# Recognition of a GNAT-family acetyltransferase surface by a minibinder

A site that mixes exposed backbone, nonpolar side chains and charged groups poses several chemical problems at once. A partner must satisfy the hydrogen-bonding groups it buries, match the shape of the nonpolar surface and compensate any charges it takes out of water. The target here, a RimJ/RimL family protein N-acetyltransferase from Kribbella, presents such a site to an 85-residue minibinder. Every structure and every effect on binding described here is predicted by computation, and none is measured.

Target sequence: MFRRFAVEPGLIGLDWGGFRDAQKAARDFEEDGFLADDHGKLMVDERGKAAGFVVWTAGSFDEITTYWEIGISLLPEFRGRGIGWRAQKMLTEYLFLHTPVQRIQAATHPENKAEQRSLEKAGFQLEGVIRACEFRAGEYRDGYLYSRLRTDPPVLTTPA

Starting design: SEMKLTPYIPGGNAPPAQQIINLFLFIEEMEQKVKEGTFTERHKEKVRKAKARAEKMLRENKNLTELQREQLRDVIRKADILLAQ

Backbone model:
């Protein structure tokens, strides 16, 4: 099983996969006119303004049972405003509604407190530490693994 | 108007809003590489292309919002800092 965790300090969201992976997901989405079976990307629109995007890609621990790994990237002016956790919640609900997966997960950097808090607000639970899962700047770095199950209690939000 | 998730349109025909997000996030990735000591001349070449794209958008697209124009100016300012590395 391969997981790529791309985390930058001070960002809200997972940056997993490189530009290559993101471009592939976008091409597949456009070509089908619908979500690809193993990945996808959606824009985050905040009150008519493009705030960033969310992504997902398929993974499995047993080569048969699919889960989604998700990520988020927001422009700086849209960070720290509660947009991140609402987008993560909305994507998670979208994926549970439209796909049969039981598990959705996200990993973030230990220093990325903003994303950790955002994932917690979106109903994700810290599941563990993925030791030495990312090689960057000459060092192996740990990742914090968060997950949410279809059978978890729903996340309640304040009406807008 | 509420927060929504909407289709992402890849490629050169993407709406200005998507192009600006991609430029901004690319610039932030390059800023992180400078902090980590992994910023290379090949990265500089890509920064020059990103700057040129932002300048072209400002020059040619008459329908950009003021927020979008400021975002593009910020991309250009940050690109110039990166190119001075």
């Amino acid at each position: 099983m391969f997981r790529r965790f791309a985390v930058e300090p001070g960002l809200i969201g997972l940056d997993w996969g490189g530009f290559r992976d993101a471009q592939k997901a976008a091409r597949d989405f456009e070509e089908d006119g619908f979500l690809a079976d193993d990945h996808g990307k959606l824009m985050v629109d905040e009150r008519g303004k493009a705030a960033g995007f969310v992504v997902w890609t398929a993974g499995s621990f047993d080569e048969i049972t699919t889960y989604w790994e998700i990520g988020i990237s927001l422009l700086p002016e849209f960070r720290g405003r509660g947009i991140g956790w609402r987008a993560q919640k909305m994507l998670t609900e979208y994926l549970f509604l439209h796909t049969p997966v039981q598990r959705i997960q996200a990993a973030t950097h230990p220093e990325n407190k903003a994303e950790q808090r955002s994932l917690e607000k979106a109903g994700f639970q810290l599941e563990g530490v993925i030791r030495a899962c990312e090689f960057r700047a000459g060092e192996y770095r740990d990742g914090y693994l968060y997950s949410r199950l279809r059978t978890d209690p729903p996340v309640l939000t304040t009406p807008a | 108007s509420e927060m929504k998730l909407t289709p992402y349109i890849p490629g050169g025909n993407a709406p200005p809003a998507q192009q600006i997000i991609n430029l901004f996030l690319f610039i932030e990735e390059m800023e992180q590489k400078v902090k980590e000591g992994t910023f290379t001349e090949r990265h500089k070449e890509k920064v020059r292309k990103a700057k040129a794209r932002a300048e072209k958008m400002l020059r040619e697209n008459k329908n950009l919002t003021e927020l979008q124009r400021e975002q593009l100016r910020d991309v250009i300012r940050k690109a110039d800092i990166l190119l001075a590395q």

In the starting model, a short binder strand pairs with a target strand, the backbones of binder Lys4 and Thr6 hydrogen-bonding to target Asp45 and Met43. The binder's first helix lies across target Ala50, Gly52, Phe53 and Leu75.

Each mutant is made from, and compared with, the working design, meaning the best sequence so far. Replaced residues always belong to the binder, and the residues they contact belong to the target.

## A17I and I21V

Both replacements fall in the first helix, where Ala17 grazes target Ala50 and Ile21 rests on Ala50, Gly52, Phe53 and Leu75. Predicted affinity is far lower, and the starting design stays. The mutant has no reliable modelled position on the target. Valine may underfill the contact, or isoleucine may crowd Ala50, but the two effects cannot be separated.

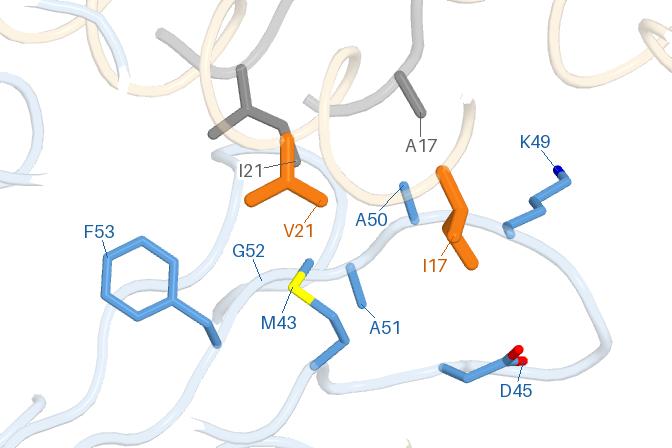
I21V and A17I near target Ala50, Gly52 and Phe53, with old side chains gray, new ones orange and target residues blue. Each close-up shows one of several predicted models, with close polar atoms joined by dashes; a bond that most other predictions lack is treated as absent in the text.

## I21L and L67E

Ile21, on that same patch, becomes its isomer leucine, while Leu67 in the third helix, which has no lasting contact, becomes glutamate. This mutant is expected to be a stronger binder and becomes the working design. The binder shifts, Leu21 trades Phe53 for Met43, and Glu67 forms a salt bridge with Lys49. Either the relocated side-chain branch or the new charge pair could account for the gain.

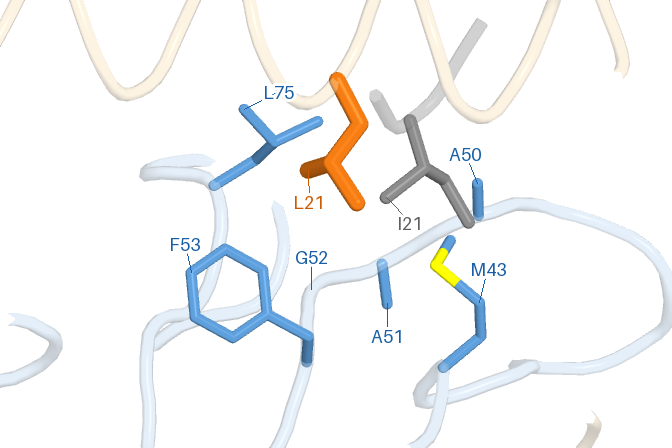
I21L among target Met43, Ala50, Gly52 and Leu75.

## P10W and L21W

Tryptophan replaces both Pro10, a loop residue without a steady partner, and Leu21, which covers target Met43, Ala50, Gly52 and Leu75. The result is a much lower predicted affinity, and neither replacement is kept. No dependable complex emerges. An indole ring is plausibly too large to fit beneath the helix, although losing proline may also unsettle the loop.

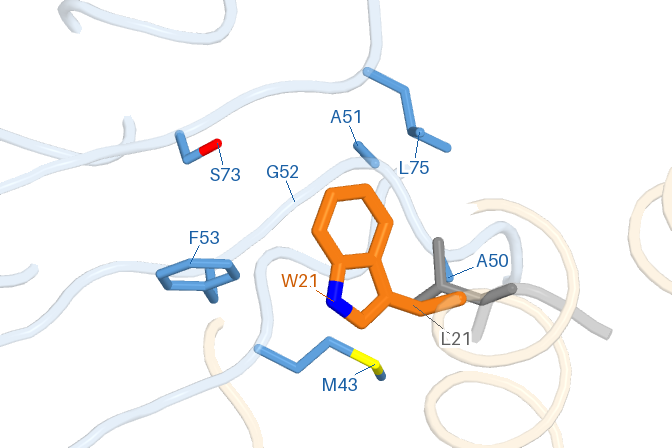
L21W beside target Met43, Gly52, Phe53 and Leu75.

## P7V and Y8E

In the loop after the binder's strand, Pro7 brushes target Leu42 and Met43, while Tyr8 lies against Lys41 and Met43 and hydrogen-bonds to the lysine. With valine and glutamate in their places, the design is expected to be a far weaker binder and is set aside. Its placement is uncertain. Glutamate might attract lysine, but it probably cannot replace the packing of an aromatic ring, and valine lacks proline's backbone restraint.

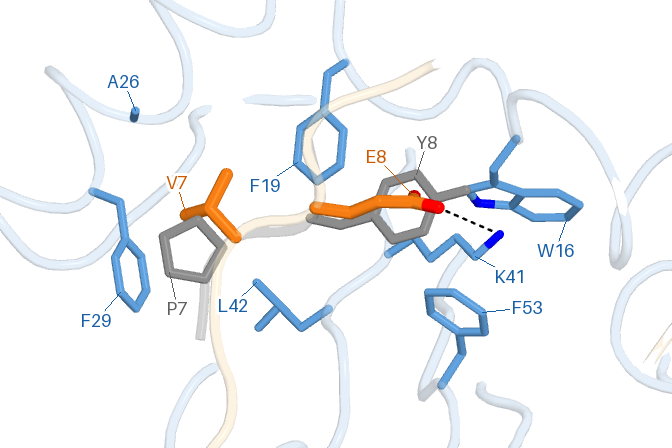
Y8E and P7V with target Lys41, Leu42 and Phe53.

## N22E

Asn22 in the first helix, only lightly in touch with target Lys41 and Phe53, becomes glutamate. Predicted affinity is higher, so Glu22 joins the working design. The binder adjusts its position and the new carboxylate pairs with Lys41. Added reach and a complementary charge are the likely benefits in this arrangement.

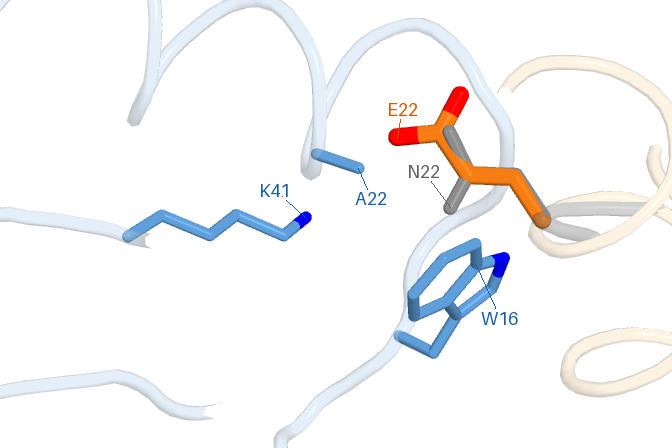
N22E near target Lys41 and Trp16, with the old binder superimposed on the new pose.

## T6V and E67D

Thr6, which bonds through its backbone to target Met43, becomes valine, and Glu67, the partner of Lys49, shortens to aspartate. A weaker binder is expected, and the pair is dropped. In the shifted complex, Val6 keeps the backbone bond and adds packing against Met43 and Asp45, but Asp67 has no lasting contact. The lost salt bridge may outweigh the packing, though valine may itself be a poor neighbor for Asp45.

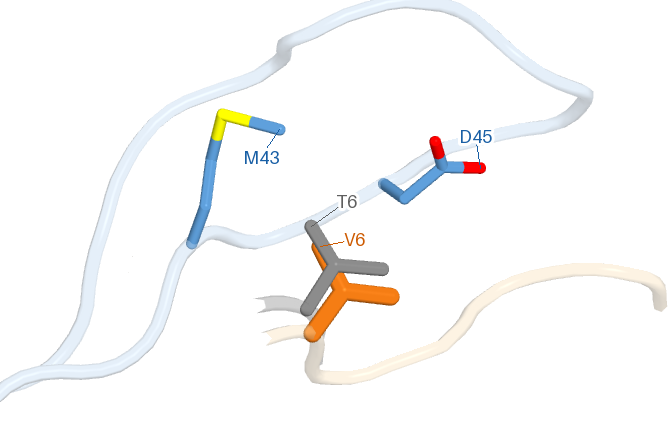
T6V alongside target Met43 and Asp45.

## L25V

Leu25 extends from the first helix to target Phe53, Ser73 and Leu75. When it becomes valine, predicted affinity is much lower, so leucine stays. Val25 only skims those residues, and as the binder moves, its Pro7 meets target Phe34 while its Glu22 parts from Lys41. Position 25 appears to need enough length to seat the helix, and valine is also less favorable in helices generally.

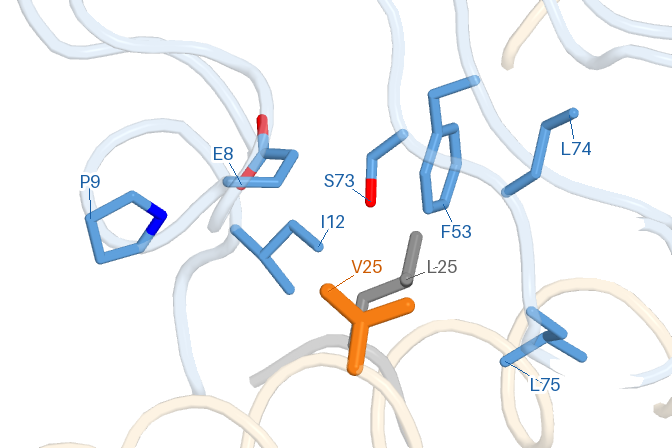
L25V facing target Phe53, Ser73 and Leu75.

## Q18K

Lysine replaces Gln18, a first-helix residue that leans on target Met43. This mutant is expected to be a much weaker binder and is not retained. It cannot be placed with confidence, so contacts offer no explanation. One possibility is the cost of partly burying a positive charge against methionine.

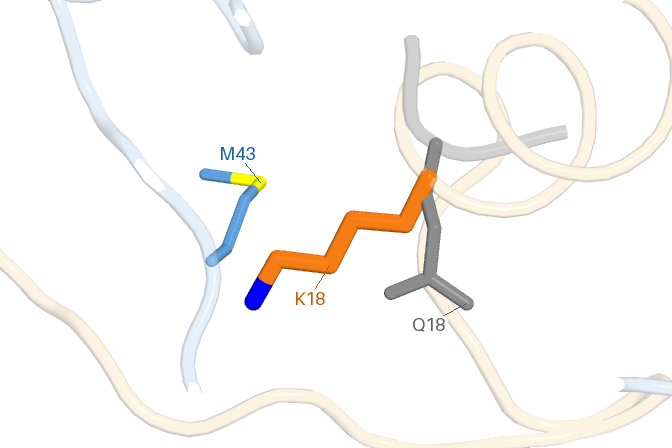
Q18K next to target Met43.

## E22D and L25M

Aspartate replaces Glu22, the partner of target Lys41, and methionine replaces Leu25 over Phe53, Ser73 and Leu75. Predicted affinity is lower, leaving the working design as it is. After a shift, Met25 keeps leucine's contacts and adds Leu74, whereas Asp22 finds no steady partner. The shorter acid is a plausible cause, but methionine's flexibility may carry its own cost.

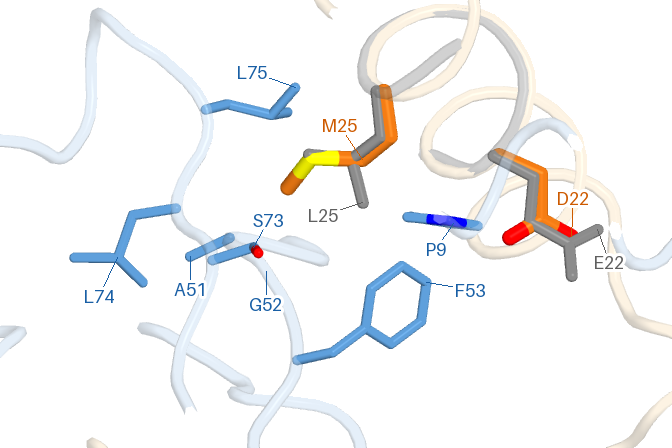
L25M and E22D with target Phe53, Ser73, Leu74 and Leu75, the old binder overlaid on the new pose.

## E2D and E28K

Glu2 engages target Arg47 through a backbone hydrogen bond, packing and a salt bridge, while Glu28 touches Pro76 and pairs with Arg79. Changing them to aspartate and lysine gives a far lower predicted affinity, and both glutamates remain. Although the binder moves, Asp2 preserves each interaction with Arg47, while Lys28 loses hold of the target. Suspicion therefore falls on the charge reversal, which could make position 28 repel Arg79.

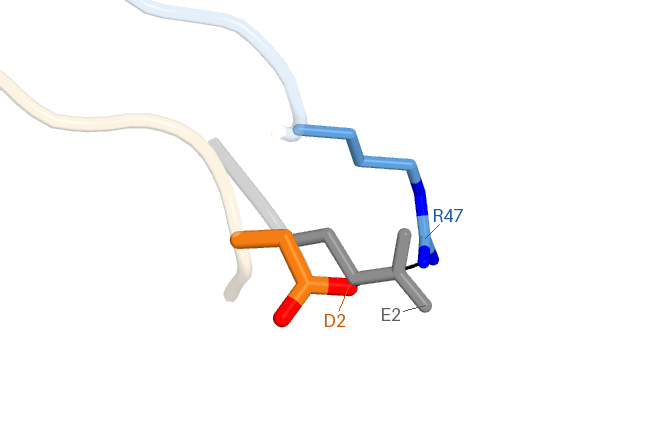
E2D beside target Arg47.

## T6R and E22N

Thr6, backbone-bonded to target Met43, becomes arginine, and Glu22, paired with Lys41, reverts to asparagine. The mutant is expected to be a far weaker binder and is discarded. No trustworthy arrangement is found. Undoing N22E probably contributes, but earlier designs dock with Asn22, so the reversion alone does not readily explain the result.

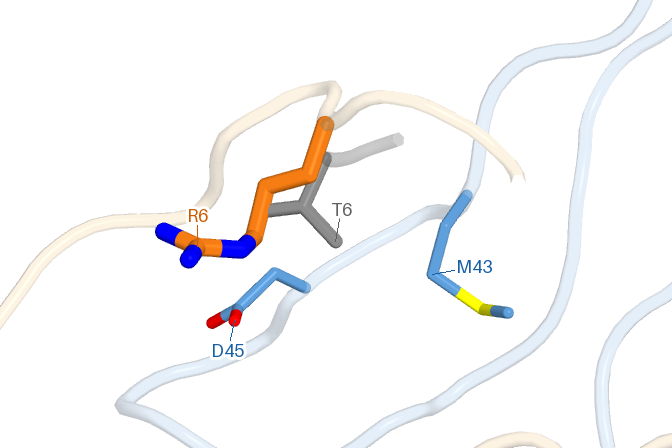
T6R near target Met43 and Asp45.

## E29L

Glu29 in the first helix makes only glancing contact with target Leu14. With leucine here, predicted affinity is about the same, and the replacement is not adopted. Leu29 has no persistent partner, although a shift brings binder Pro7 against target Phe29. Position 29 seems too peripheral for a nonpolar side chain to help.

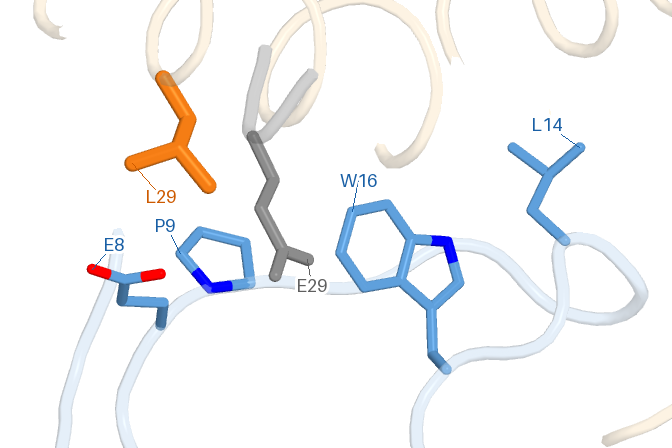
E29L with target Pro9, Leu14 and Trp16.

## L5E and E22S

Leu5 on the binder's strand nestles among target Leu42, Val44, Val54, Met90 and Leu91. It becomes glutamate, while Glu22, the partner of Lys41, becomes serine. Predicted affinity is far lower, and neither change carries forward. The binding geometry is unresolved. A carboxylate would be costly to bury in that nonpolar pocket, and serine cannot form a salt bridge, so both may contribute.

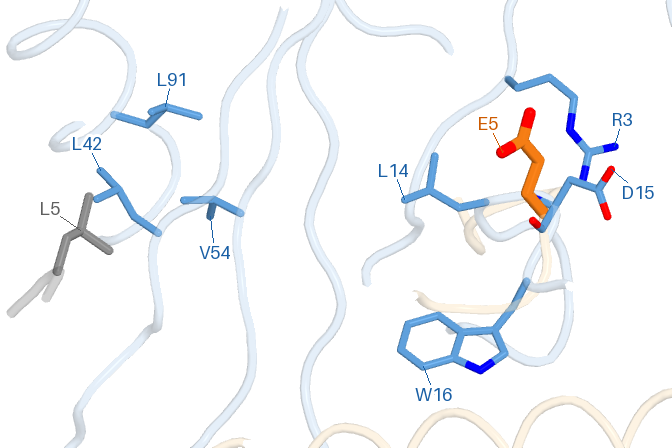
L5E with target Leu42, Val54 and Leu91, the mutant superimposed on the earlier design's pose.

## E28L

Leucine replaces Glu28, which rests on target Pro76 and pairs with Arg79. The mutant is expected to bind about equally well, so the working design is unchanged. Leu28 retains Pro76 without the salt bridge, and the accompanying shift separates binder Thr38 from target Ala137. The charge pair appears dispensable, which supports repulsion as an explanation for the earlier Lys28 mutant.

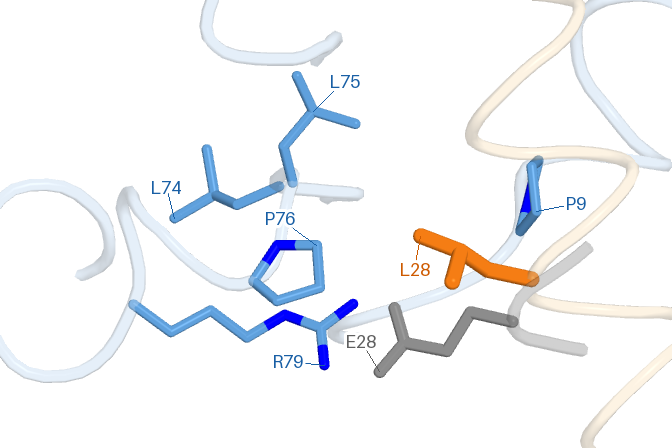
E28L near target Pro76 and Arg79.

## L21M and E28V

Leu21, which in the working design lies on target Ala50, Gly52, Phe53 and Leu75, becomes methionine. Glu28, against Pro76 and Arg79, becomes valine. Predicted affinity is higher, and both replacements carry forward.

Met21 exchanges Phe53 for Met43, and Val28 keeps Pro76. As the binder resettles, its Tyr8 gains a hydrogen bond to Lys41 and packing with Leu42, while its Glu22 loses the Lys41 salt bridge. An unbranched side chain may follow the surface over Gly52 more easily, but neither replacement is tested alone.

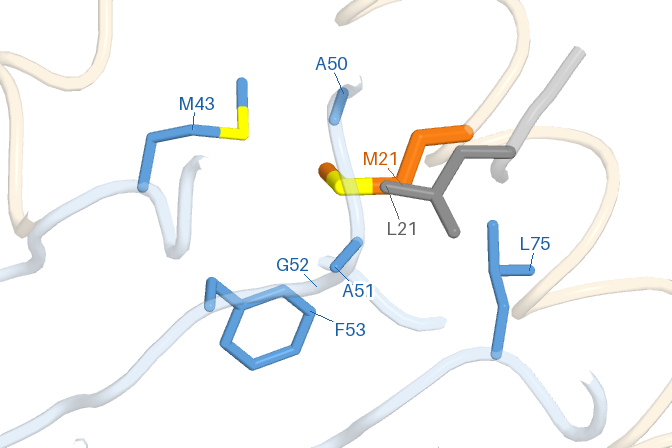
L21M over target Met43, Ala50, Gly52 and Leu75.

## F24R

Phe24 in the first helix, whose ring lies against target Leu75, becomes arginine. This mutant is expected to be a stronger binder and takes over as the working design. With a shift in position, Arg24 maintains the Leu75 contact and forms a salt bridge with Glu77. Arginine probably suits this boundary because its hydrocarbon stem can cover a nonpolar residue while its charged tip reaches an acid.

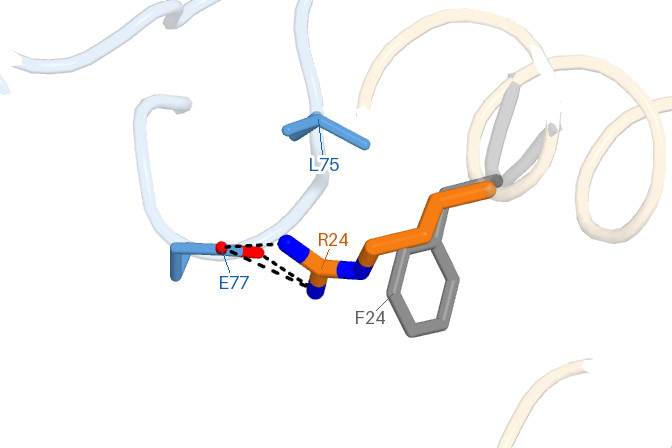
F24R with target Leu75 and Glu77, the old binder overlaid on the new pose.

## L5Q and R53F

Glutamine replaces Leu5 in the pocket formed by target Leu42, Val44, Val54, Met90 and Leu91. Phenylalanine replaces binder Arg53, a second-helix residue with no regular target contact. Predicted affinity is much lower, and the mutant is set aside. The binder adopts a different arrangement in which neither new residue steadily engages the target. Even a neutral polar group seems ill suited to the pocket, though R53F could also disturb the binder's fold.

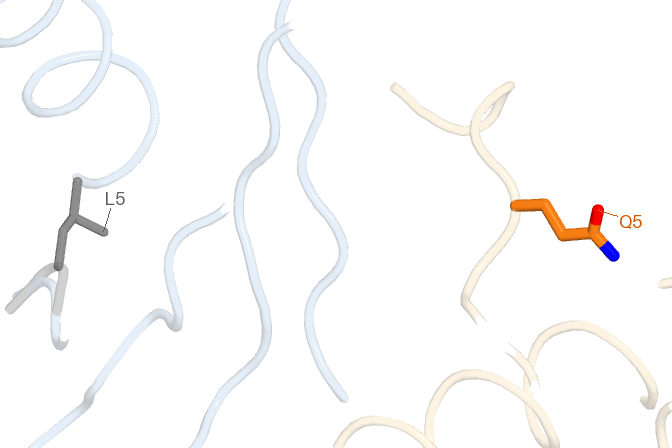
L5Q with the old binder superimposed on the new pose and no target residue near enough to draw.

## L5F and T6R

Leu5, in the same pocket, becomes phenylalanine, and Thr6, backbone-bonded to target Met43, becomes arginine. Predicted affinity is essentially unchanged, and the working design stands. In the shifted model, Phe5 keeps leucine's contacts and adds Ala87. Arg6 preserves the backbone bond, lies along Met43 and Asp45, and forms a salt bridge with Asp45. Both side chains appear to be accommodated, but the contacts do not explain why no gain follows.

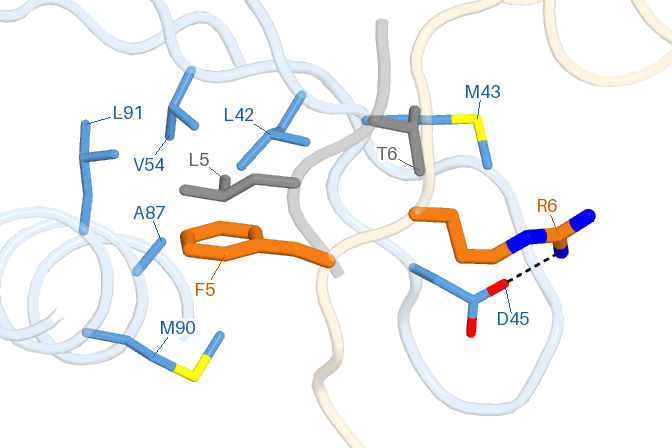
L5F and T6R among target Leu42, Met43, Asp45, Ala87 and Met90.

## The resulting design

The best design overall is the F24R mutant, which differs from the start by I21M, N22E, F24R, E28V and L67E. Its predicted affinity is far higher than that of the starting design, and its interface is modelled with confidence.

Final sequence: SEMKLTPYIPGGNAPPAQQIMELRLFIVEMEQKVKEGTFTERHKEKVRKAKARAEKMLRENKNLTEEQREQLRDVIRKADILLAQ

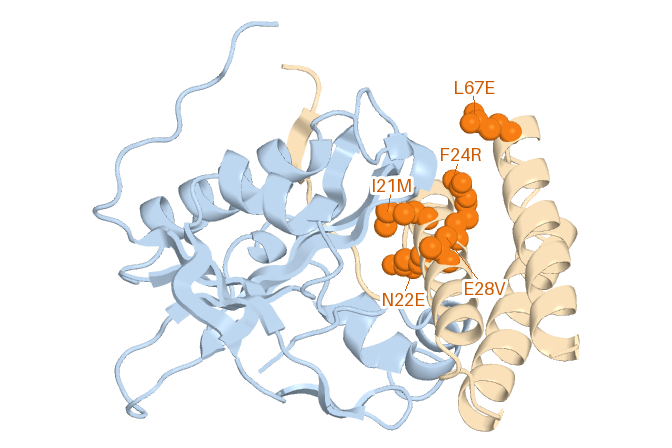
The whole final complex, with the target pale blue, the binder pale orange and side chains that differ from the start as orange spheres.

## What this target asks of a binder

The predictions favor a short strand that pairs through binder positions 4 and 6 with target Asp45 and Met43, with Met3 and Leu5 supplying nonpolar packing. Position 5 suits leucine or phenylalanine, whereas both mutants with a polar residue there fare much worse. Just beyond the strand, binder Tyr8 spreads over target Lys41, Leu42, Met43 and Phe53 and is best retained along with Pro7.

On the first helix, the favored residues are glutamine at 18, methionine or leucine at 21, and leucine at 25. Fit seems to matter as much as nonpolar character, since predicted affinity falls sharply with valine at 25 and in mutants carrying valine or tryptophan at 21. Position 28 accepts glutamate, leucine or valine against target Pro76.

Around this core, the models favor long, complementary charged side chains: binder Arg24 with target Glu77, binder Glu67 with target Lys49, and the unvaried binder Glu36 with target Arg136. Glutamate is also preferred at 22, although its salt bridge is absent from the final model. The predictions argue against lysine at 18 and, less directly because other replacements accompany them, against lysine at 28 and the shorter aspartate at 22 or 67.